Engineer: The target is a His-Me finger endonuclease beta4-alpha2 domain-containing protein from the Patescibacteria group: MTKSSNKFVVAKKDIVAPQEIMVEKGDIGVIKSENKNHASIFFIRIWKQVELGVDDFEVIDVRKTGDGFSKKICNVCHKLKKTKEFAKNQNAINNRSVRRPSCKDCRIKMEGAGISRTDRIKWLKEKPVNEPFVCPICKKRTIAGVTSKVVLEHDHHTGKPGGWICDSCNTGIGRFKDDVELLKSAIEFLKKSY

The starting nanobody is: QVQLQESGGGLVQAGGSLRLSCAASGNTGDIKVMGWYRQAPGKEREFVAGISDDYTQYADSVKGRFTISRDNAKNTVYLQMNSLKPEDTAVYYCAAYLRFSRKFYWGQGTQVTVSS

Co-folded model of the target and the binder:
Amino acid sequence: MTKSSNKFVVAKKDIVAPQEIMVEKGDIGVIKSENKNHASIFFIRIWKQVELGVDDFEVIDVRKTGDGFSKKICNVCHKLKKTKEFAKNQNAINNRSVRRPSCKDCRIKMEGAGISRTDRIKWLKEKPVNEPFVCPICKKRTIAGVTSKVVLEHDHHTGKPGGWICDSCNTGIGRFKDDVELLKSAIEFLKKSY
Amino acid sequence: QVQLQESGGGLVQAGGSLRLSCAASGNTGDIKVMGWYRQAPGKEREFVAGISDDYTQYADSVKGRFTISRDNAKNTVYLQMNSLKPEDTAVYYCAAYLRFSRKFYWGQGTQVTVSS
């Protein structure tokens, strides 16, 4: 047989590791080596190898996690959580067993600072509705509210609105976590790859 | 944010005992683990002991000699240090790991000196 499968584990406790590293209960890792009393485990959330005692972790079958199971691994924090801690997908045709890939806690953290009530009221007065609109990002010419959904973009660190853009561009920026450095990485990839 | 205030350091003879205290204030409800680190001159800061709702944890070098405890009503943790050795001489720092920020917060440190 070729390669043995990776042995996955879940941390059973919060453990302070050397060098001020915190392994949290629920953290998912891969065993890199082990002996009778200890294992060296690479934890996904912290991206670090940590030695734990055999009583501090439990071997798991990651294939028995997800929407059809009681436990699911968050794709952001890589902790094993109850499947109920993942929100249902609003757009699923049959949504009873389909849940978002990130947990509610991580989704709250990713939302960051919200738009202030004052800013929201101010900017809503300028929302394009049923009128010609040009998205400042993609430059597409549409009829706002008819041939495009227009949303208010904002800086998630400060909550300051940046302006009305099409929903597609807002979603696209969100896939890069509203992070200028990630967008720069995408630009550099395109330049080098083609 | 939390603020941590240590007390109880000092000079003690080898074989003696000291009790360190650390009072926490601010967002104490977000504390997941509290504990103690120490740093001797010229050395890296090292873990000593930690306490959470579920358990206590000790560095191998202090097991059996040091005991961590806490008083939840006072948001205070204690480190009882017995059978002290000259090698225990260090600045002892109180630390808290906060659940949501996933950051360590530190006190100012208290000097413990163990003479032979």

How does it sit?

Analyst: It has no well-defined position on the target. All structures and outcomes here are computed, with no experimental check. Numbering runs sequentially along each chain, and every swap is in the binder.

Engineer: What does Q57Y do in CDR2?

Analyst: Predicted binding is weaker than at the start. Neither version docks convincingly, so contacts cannot say why.

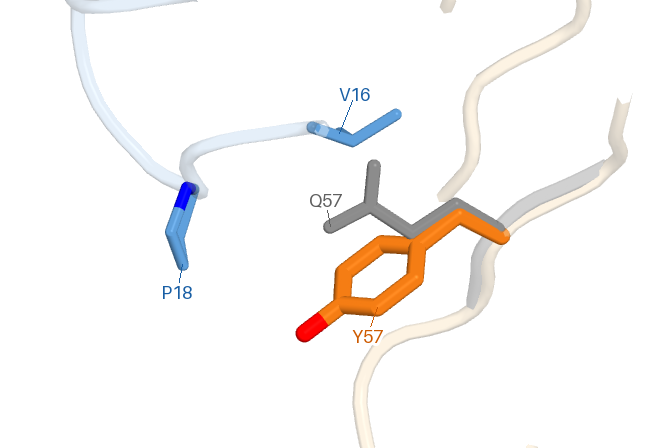
Q57Y near target V16 and P18, with the old binder overlaid on the new pose (old side chain gray, new orange, target residues blue). The close-ups each come from a single predicted structure, whose polar contacts are dashed; the text follows the consensus of the predictions, so the two can differ.

Engineer: And Y55F/F104H, in CDR2 and CDR3?

Analyst: This candidate is a poorer predicted binder than the start. Its placement remains uncertain, leaving no interface to interpret.

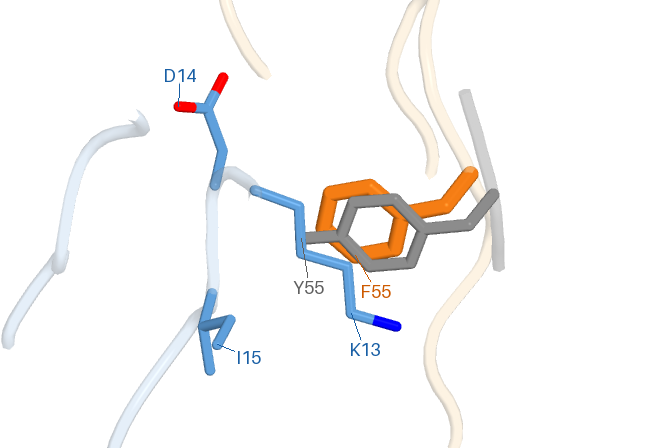
Y55F near target K13, D14 and I15.

Engineer: What about V33L/Y97K, in CDR1 and CDR3?

Analyst: Predicted affinity decreases, again without a reliable pose to explain it. The start remains the best design so far.

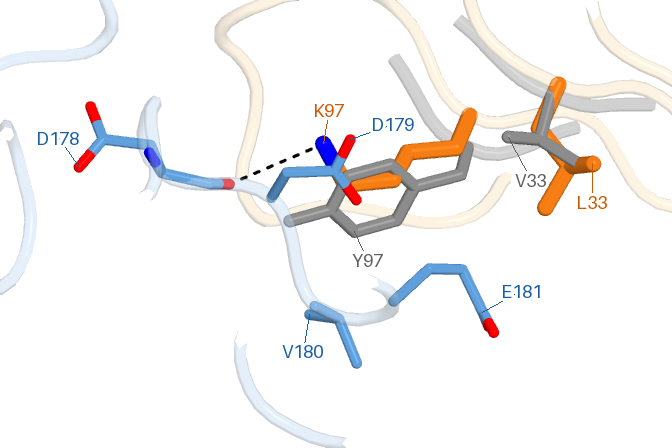
V33L/Y97K near target D178, D179, V180 and E181, with the old binder overlaid on the new pose.

Engineer: How does K32R/D54N fare, in CDR1 and CDR2?

Analyst: It is predicted to stabilize the complex, and a defined pose appears. R32 forms salt bridges with target D14 and E24, though it lies near the target's positive K79. N54 grazes target K25. Adding arginine's reach and removing a negative charge may both suit this acidic patch. Both swaps carry forward.

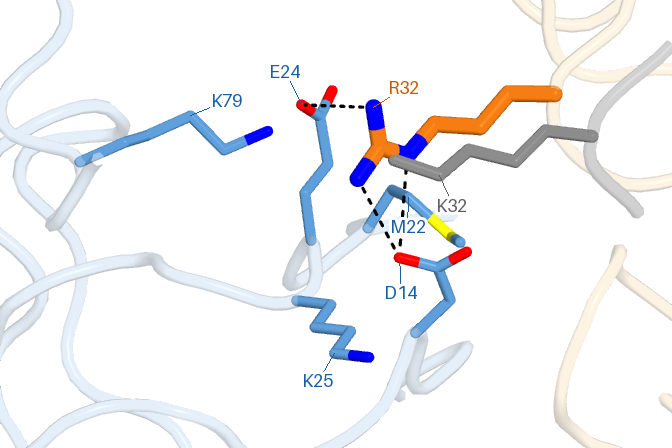
K32R near target D14, M22, E24, K25 and K79.

Engineer: From there, what about R32G/R102S?

Analyst: Predicted binding is stronger. R102, in CDR3, pairs with target E24 but sits close to the target's positive R45, K79 and K109. The small replacements give up both arginines' salt bridges and only brush the surface, while binder R99 gains a bridge to target D14. Relieving repulsion plausibly outweighs the losses. This becomes the best design so far.

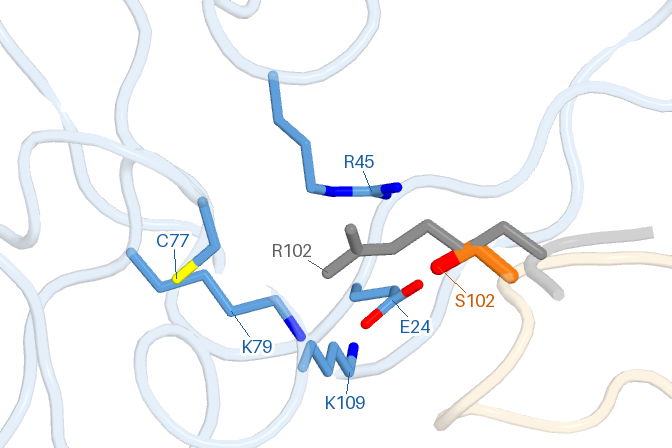
R102S near target E24, R45, C77, K79 and K109.

Engineer: And S102T/F104R?

Analyst: It is predicted to destabilize the complex greatly, and the pose becomes uncertain. S102 only skims target E24 and R45, whereas F104 rests against target E20 and M22. Losing that ring may hurt, but the swaps are not separated.

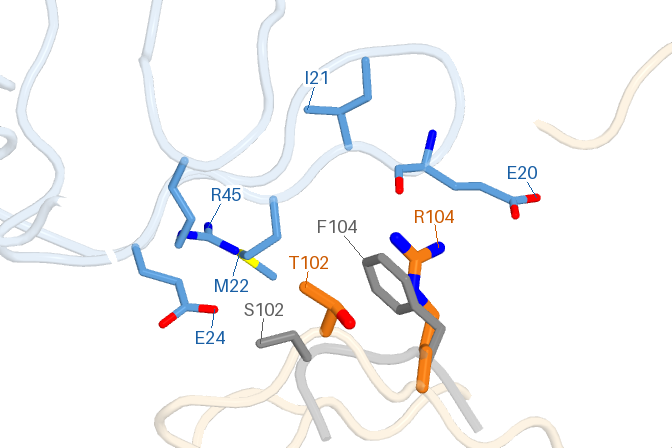
S102T/F104R near target E20, I21, M22, E24 and R45, with the variant overlaid on the earlier pose.

Engineer: What happens with Y55R/F100W?

Analyst: Predicted affinity decreases sharply, and no dependable pose remains. Y55 lies against target K13 and I15, and F100 against target K109. Arginine beside a lysine could be repelled, or tryptophan could be too bulky.

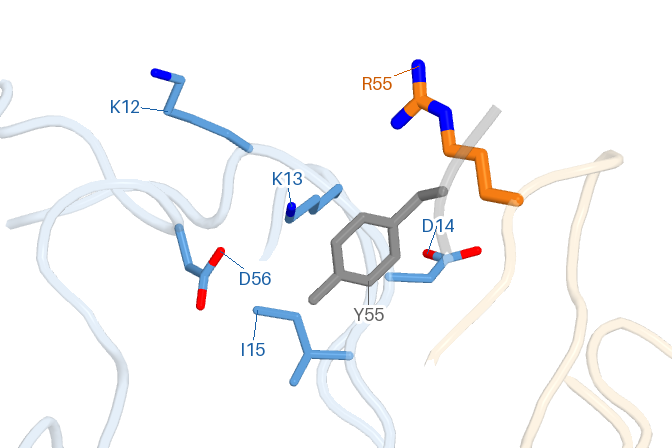
Y55R near target K12, K13, D14, I15 and D56.

Engineer: And Y55N alone?

Analyst: It is a far better predicted binder. Asparagine gives up tyrosine's contact with target I15, keeps K13, and hydrogen-bonds to the backbone of target D14. Binder S52 now bonds to that aspartate too, and binder N54 packs against target K13. The small polar side chain seems to let CDR2 settle closer. The swap is kept.

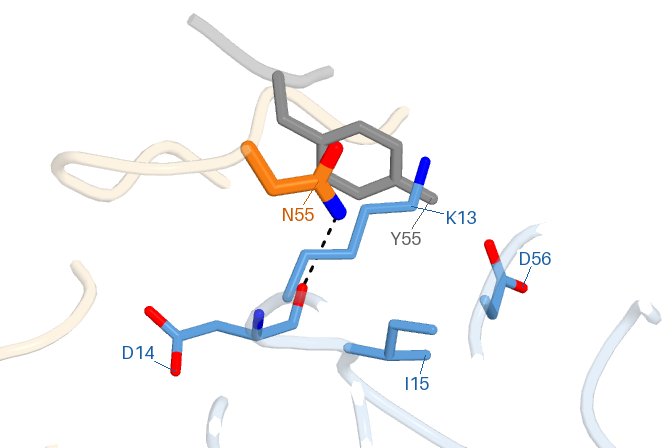
Y55N near target K13, D14, I15 and D56.

Engineer: What does Q57W/F100R do to that design?

Analyst: Predicted binding is much weaker, with no clear placement. Q57 lies along target I15 and V16 and hydrogen-bonds to the V16 backbone, which tryptophan may be unable to copy. Arginine at 100 would also put a positive charge by target K109. Either could be responsible.

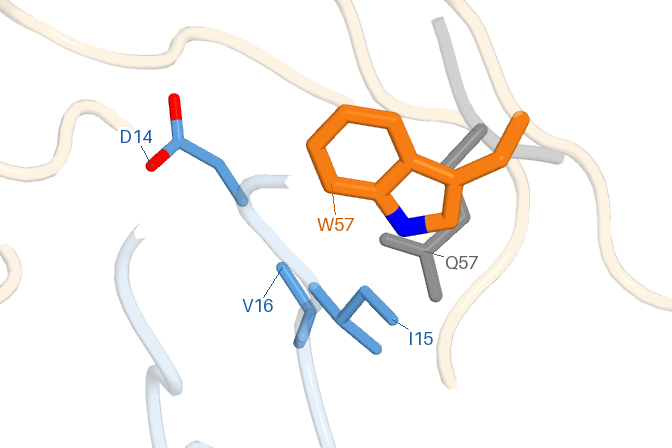
Q57W near target D14, I15 and V16.

Engineer: How about N55Y/F104L?

Analyst: It is predicted to diminish binding greatly, and the pose dissolves. Restoring tyrosine removes N55's bond to the target D14 backbone. Yet the earlier Y55 design, identical except for F104, holds a pose, so replacing the ring that covers target E20 and M22 probably costs something too.

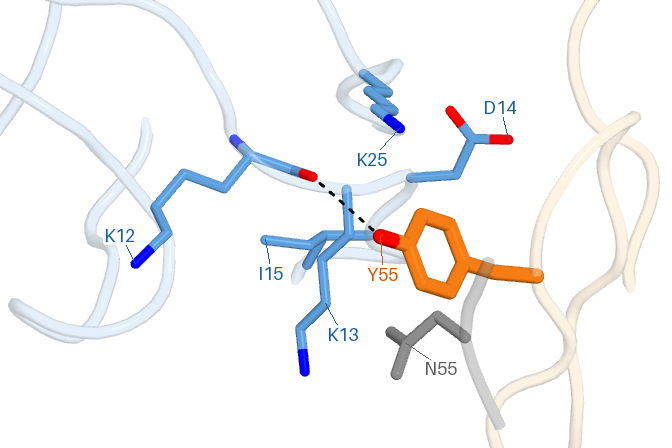
N55Y near target K12, K13, D14, I15 and K25.

Engineer: And Y97R?

Analyst: Predicted affinity decreases steeply, leaving no trustworthy pose. Y97 packs against target M22 and E24 and hydrogen-bonds to target E24 and R45. Arginine might pair with the glutamate, but it lacks the ring and would face another arginine. Tyrosine seems suited to this mix of charges.

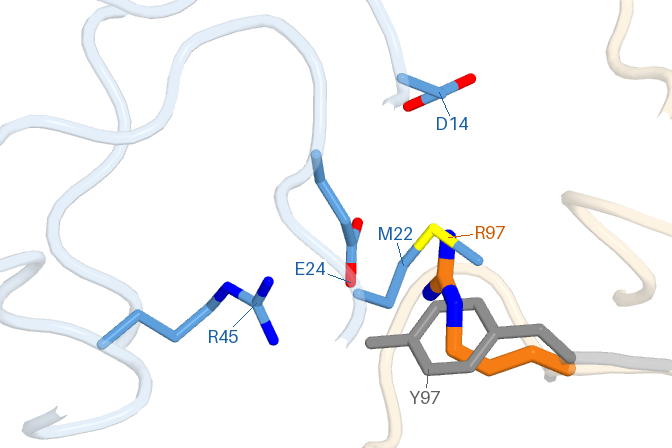
Y97R near target D14, M22, E24 and R45, with the variant overlaid on the earlier pose.

Engineer: What about N55V/F100T?

Analyst: This is a much poorer predicted binder. Valine cannot make asparagine's hydrogen bond and hardly reaches target K13. Threonine keeps only a glancing contact with target K109. Binder N54 also loses packing on target D14, and Y97 its bond to target R45, suggesting wider loosening.

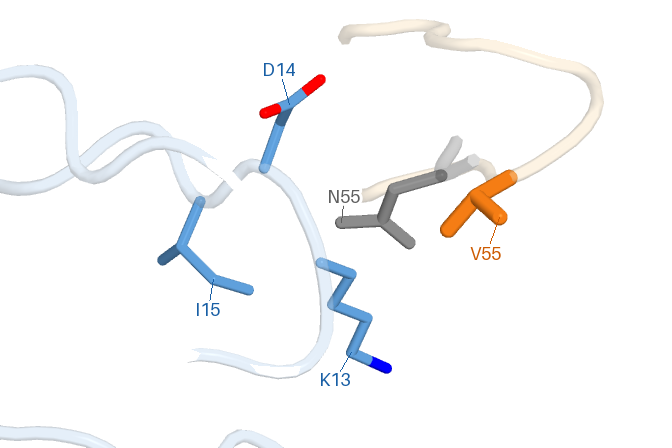
N55V near target K13, D14 and I15.

Engineer: How does V33I/S52G fare?

Analyst: It is predicted to destabilize the complex. Isoleucine retains target M22 but trades D14 for V16. Glycine lacks serine's hydroxyl, and the bond to target D14 goes, as does Y97's to target R45. Both swaps loosen the hold on the aspartate, which may explain the result.

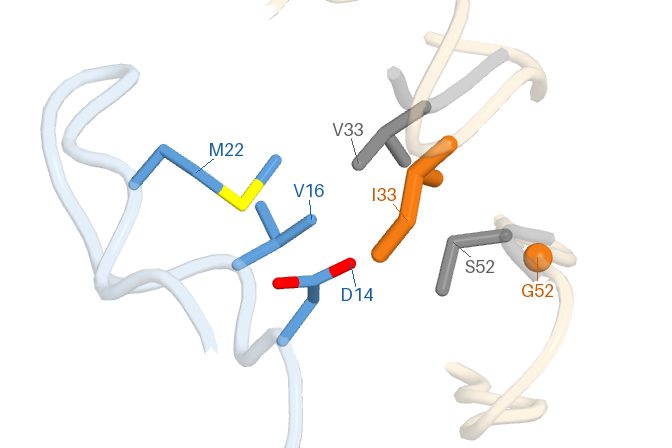
V33I/S52G near target D14, V16 and M22.

Engineer: And F100Y?

Analyst: Predicted binding is essentially unchanged. The ring still lies against target K109, although the backbone hydrogen bond to it disappears. Packing may matter more here than that bond. F100 stays.

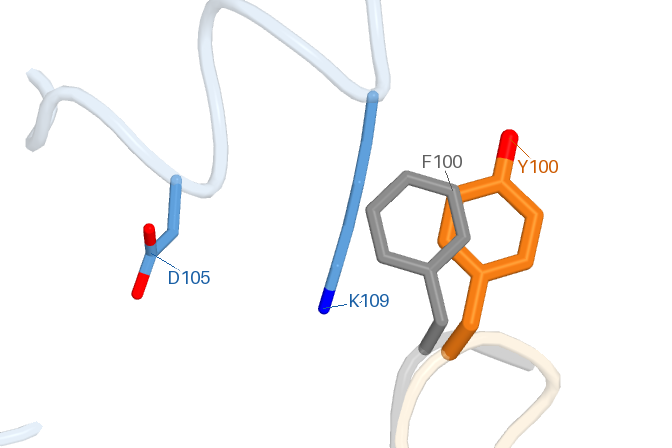
F100Y near target D105 and K109.

Engineer: What does G32S/S52V do?

Analyst: It is predicted to diminish binding substantially. S32 gains a hydrogen bond to target D14, and S102 one to target E24. But V52 loses serine's hold on D14, V33 stops packing on it, and N54 loses both its bond to that backbone and its contact with target K13. The new bonds apparently cannot make up for the disrupted CDR2 network.

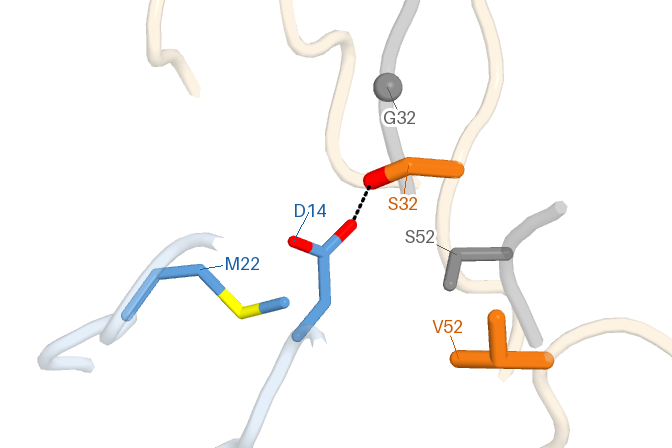
G32S/S52V near target D14 and M22.

Engineer: And V33I/S102N?

Analyst: Predicted affinity decreases. I33 again keeps target M22 but loses D14, and N102 only brushes target R45. Although N55 gains packing on target D14, N54 lets go of that backbone and target K13, and F100 loses its backbone bond. The larger side chains may nudge the loops out of place.

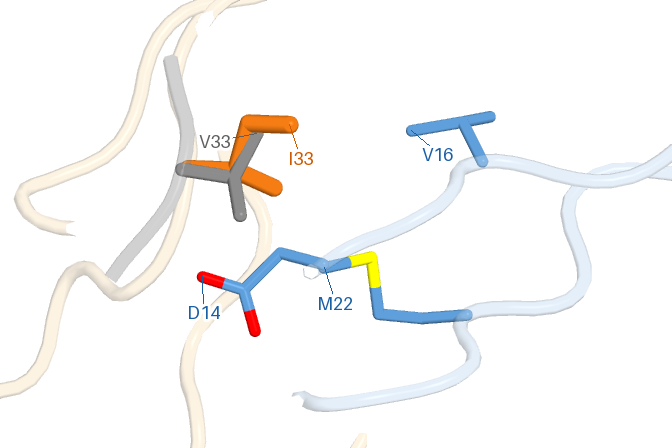
V33I near target D14, V16 and M22.

Engineer: Which design is best overall?

Analyst: The one carrying K32G/D54N/Y55N/R102S. It is a far better predicted binder than the start, with a moderately confident interface: QVQLQESGGGLVQAGGSLRLSCAASGNTGDIGVMGWYRQAPGKEREFVAGISDNNTQYADSVKGRFTISRDNAKNTVYLQMNSLKPEDTAVYYCAAYLRFSSKFYWGQGTQVTVSS

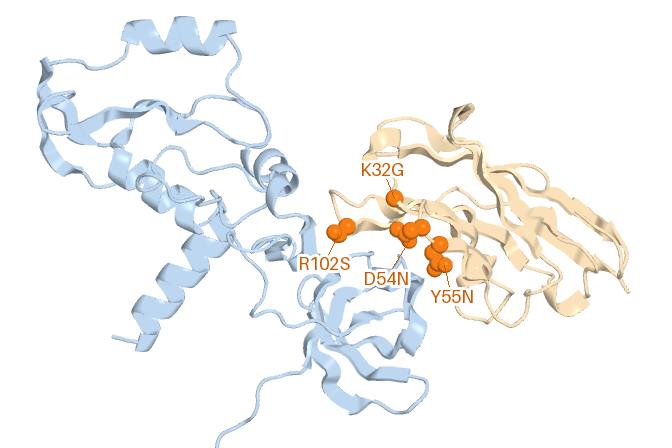
The final complex, with the target pale blue, the binder pale orange and side chains that differ from the start as orange spheres.

Engineer: So what does this target want from a binder?

Analyst: The predictions favor small, neutral hydrogen-bonding side chains around target D14, supplied by binder S52, N54 and N55, with V33 packing alongside and Q57 bonding to the target V16 backbone. They favor rings in CDR3: Y97 at target M22, E24 and R45, F104 over target E20 and M22, and phenylalanine or tyrosine at 100 against target K109.

Binder R99 bridges target D14 and E24. In the framework, binder Y37, R45 and W106 meet target E20, and F47 meets target V16, though none of these five is varied.

The predictions lean toward small residues at 32 and 102, and against extra positive charge near target R45, K79 and K109, bulk at 55, or losing the hydroxyl at 52. Only Y55N and Y97R show large effects alone, so most other preferences are inferred from paired swaps.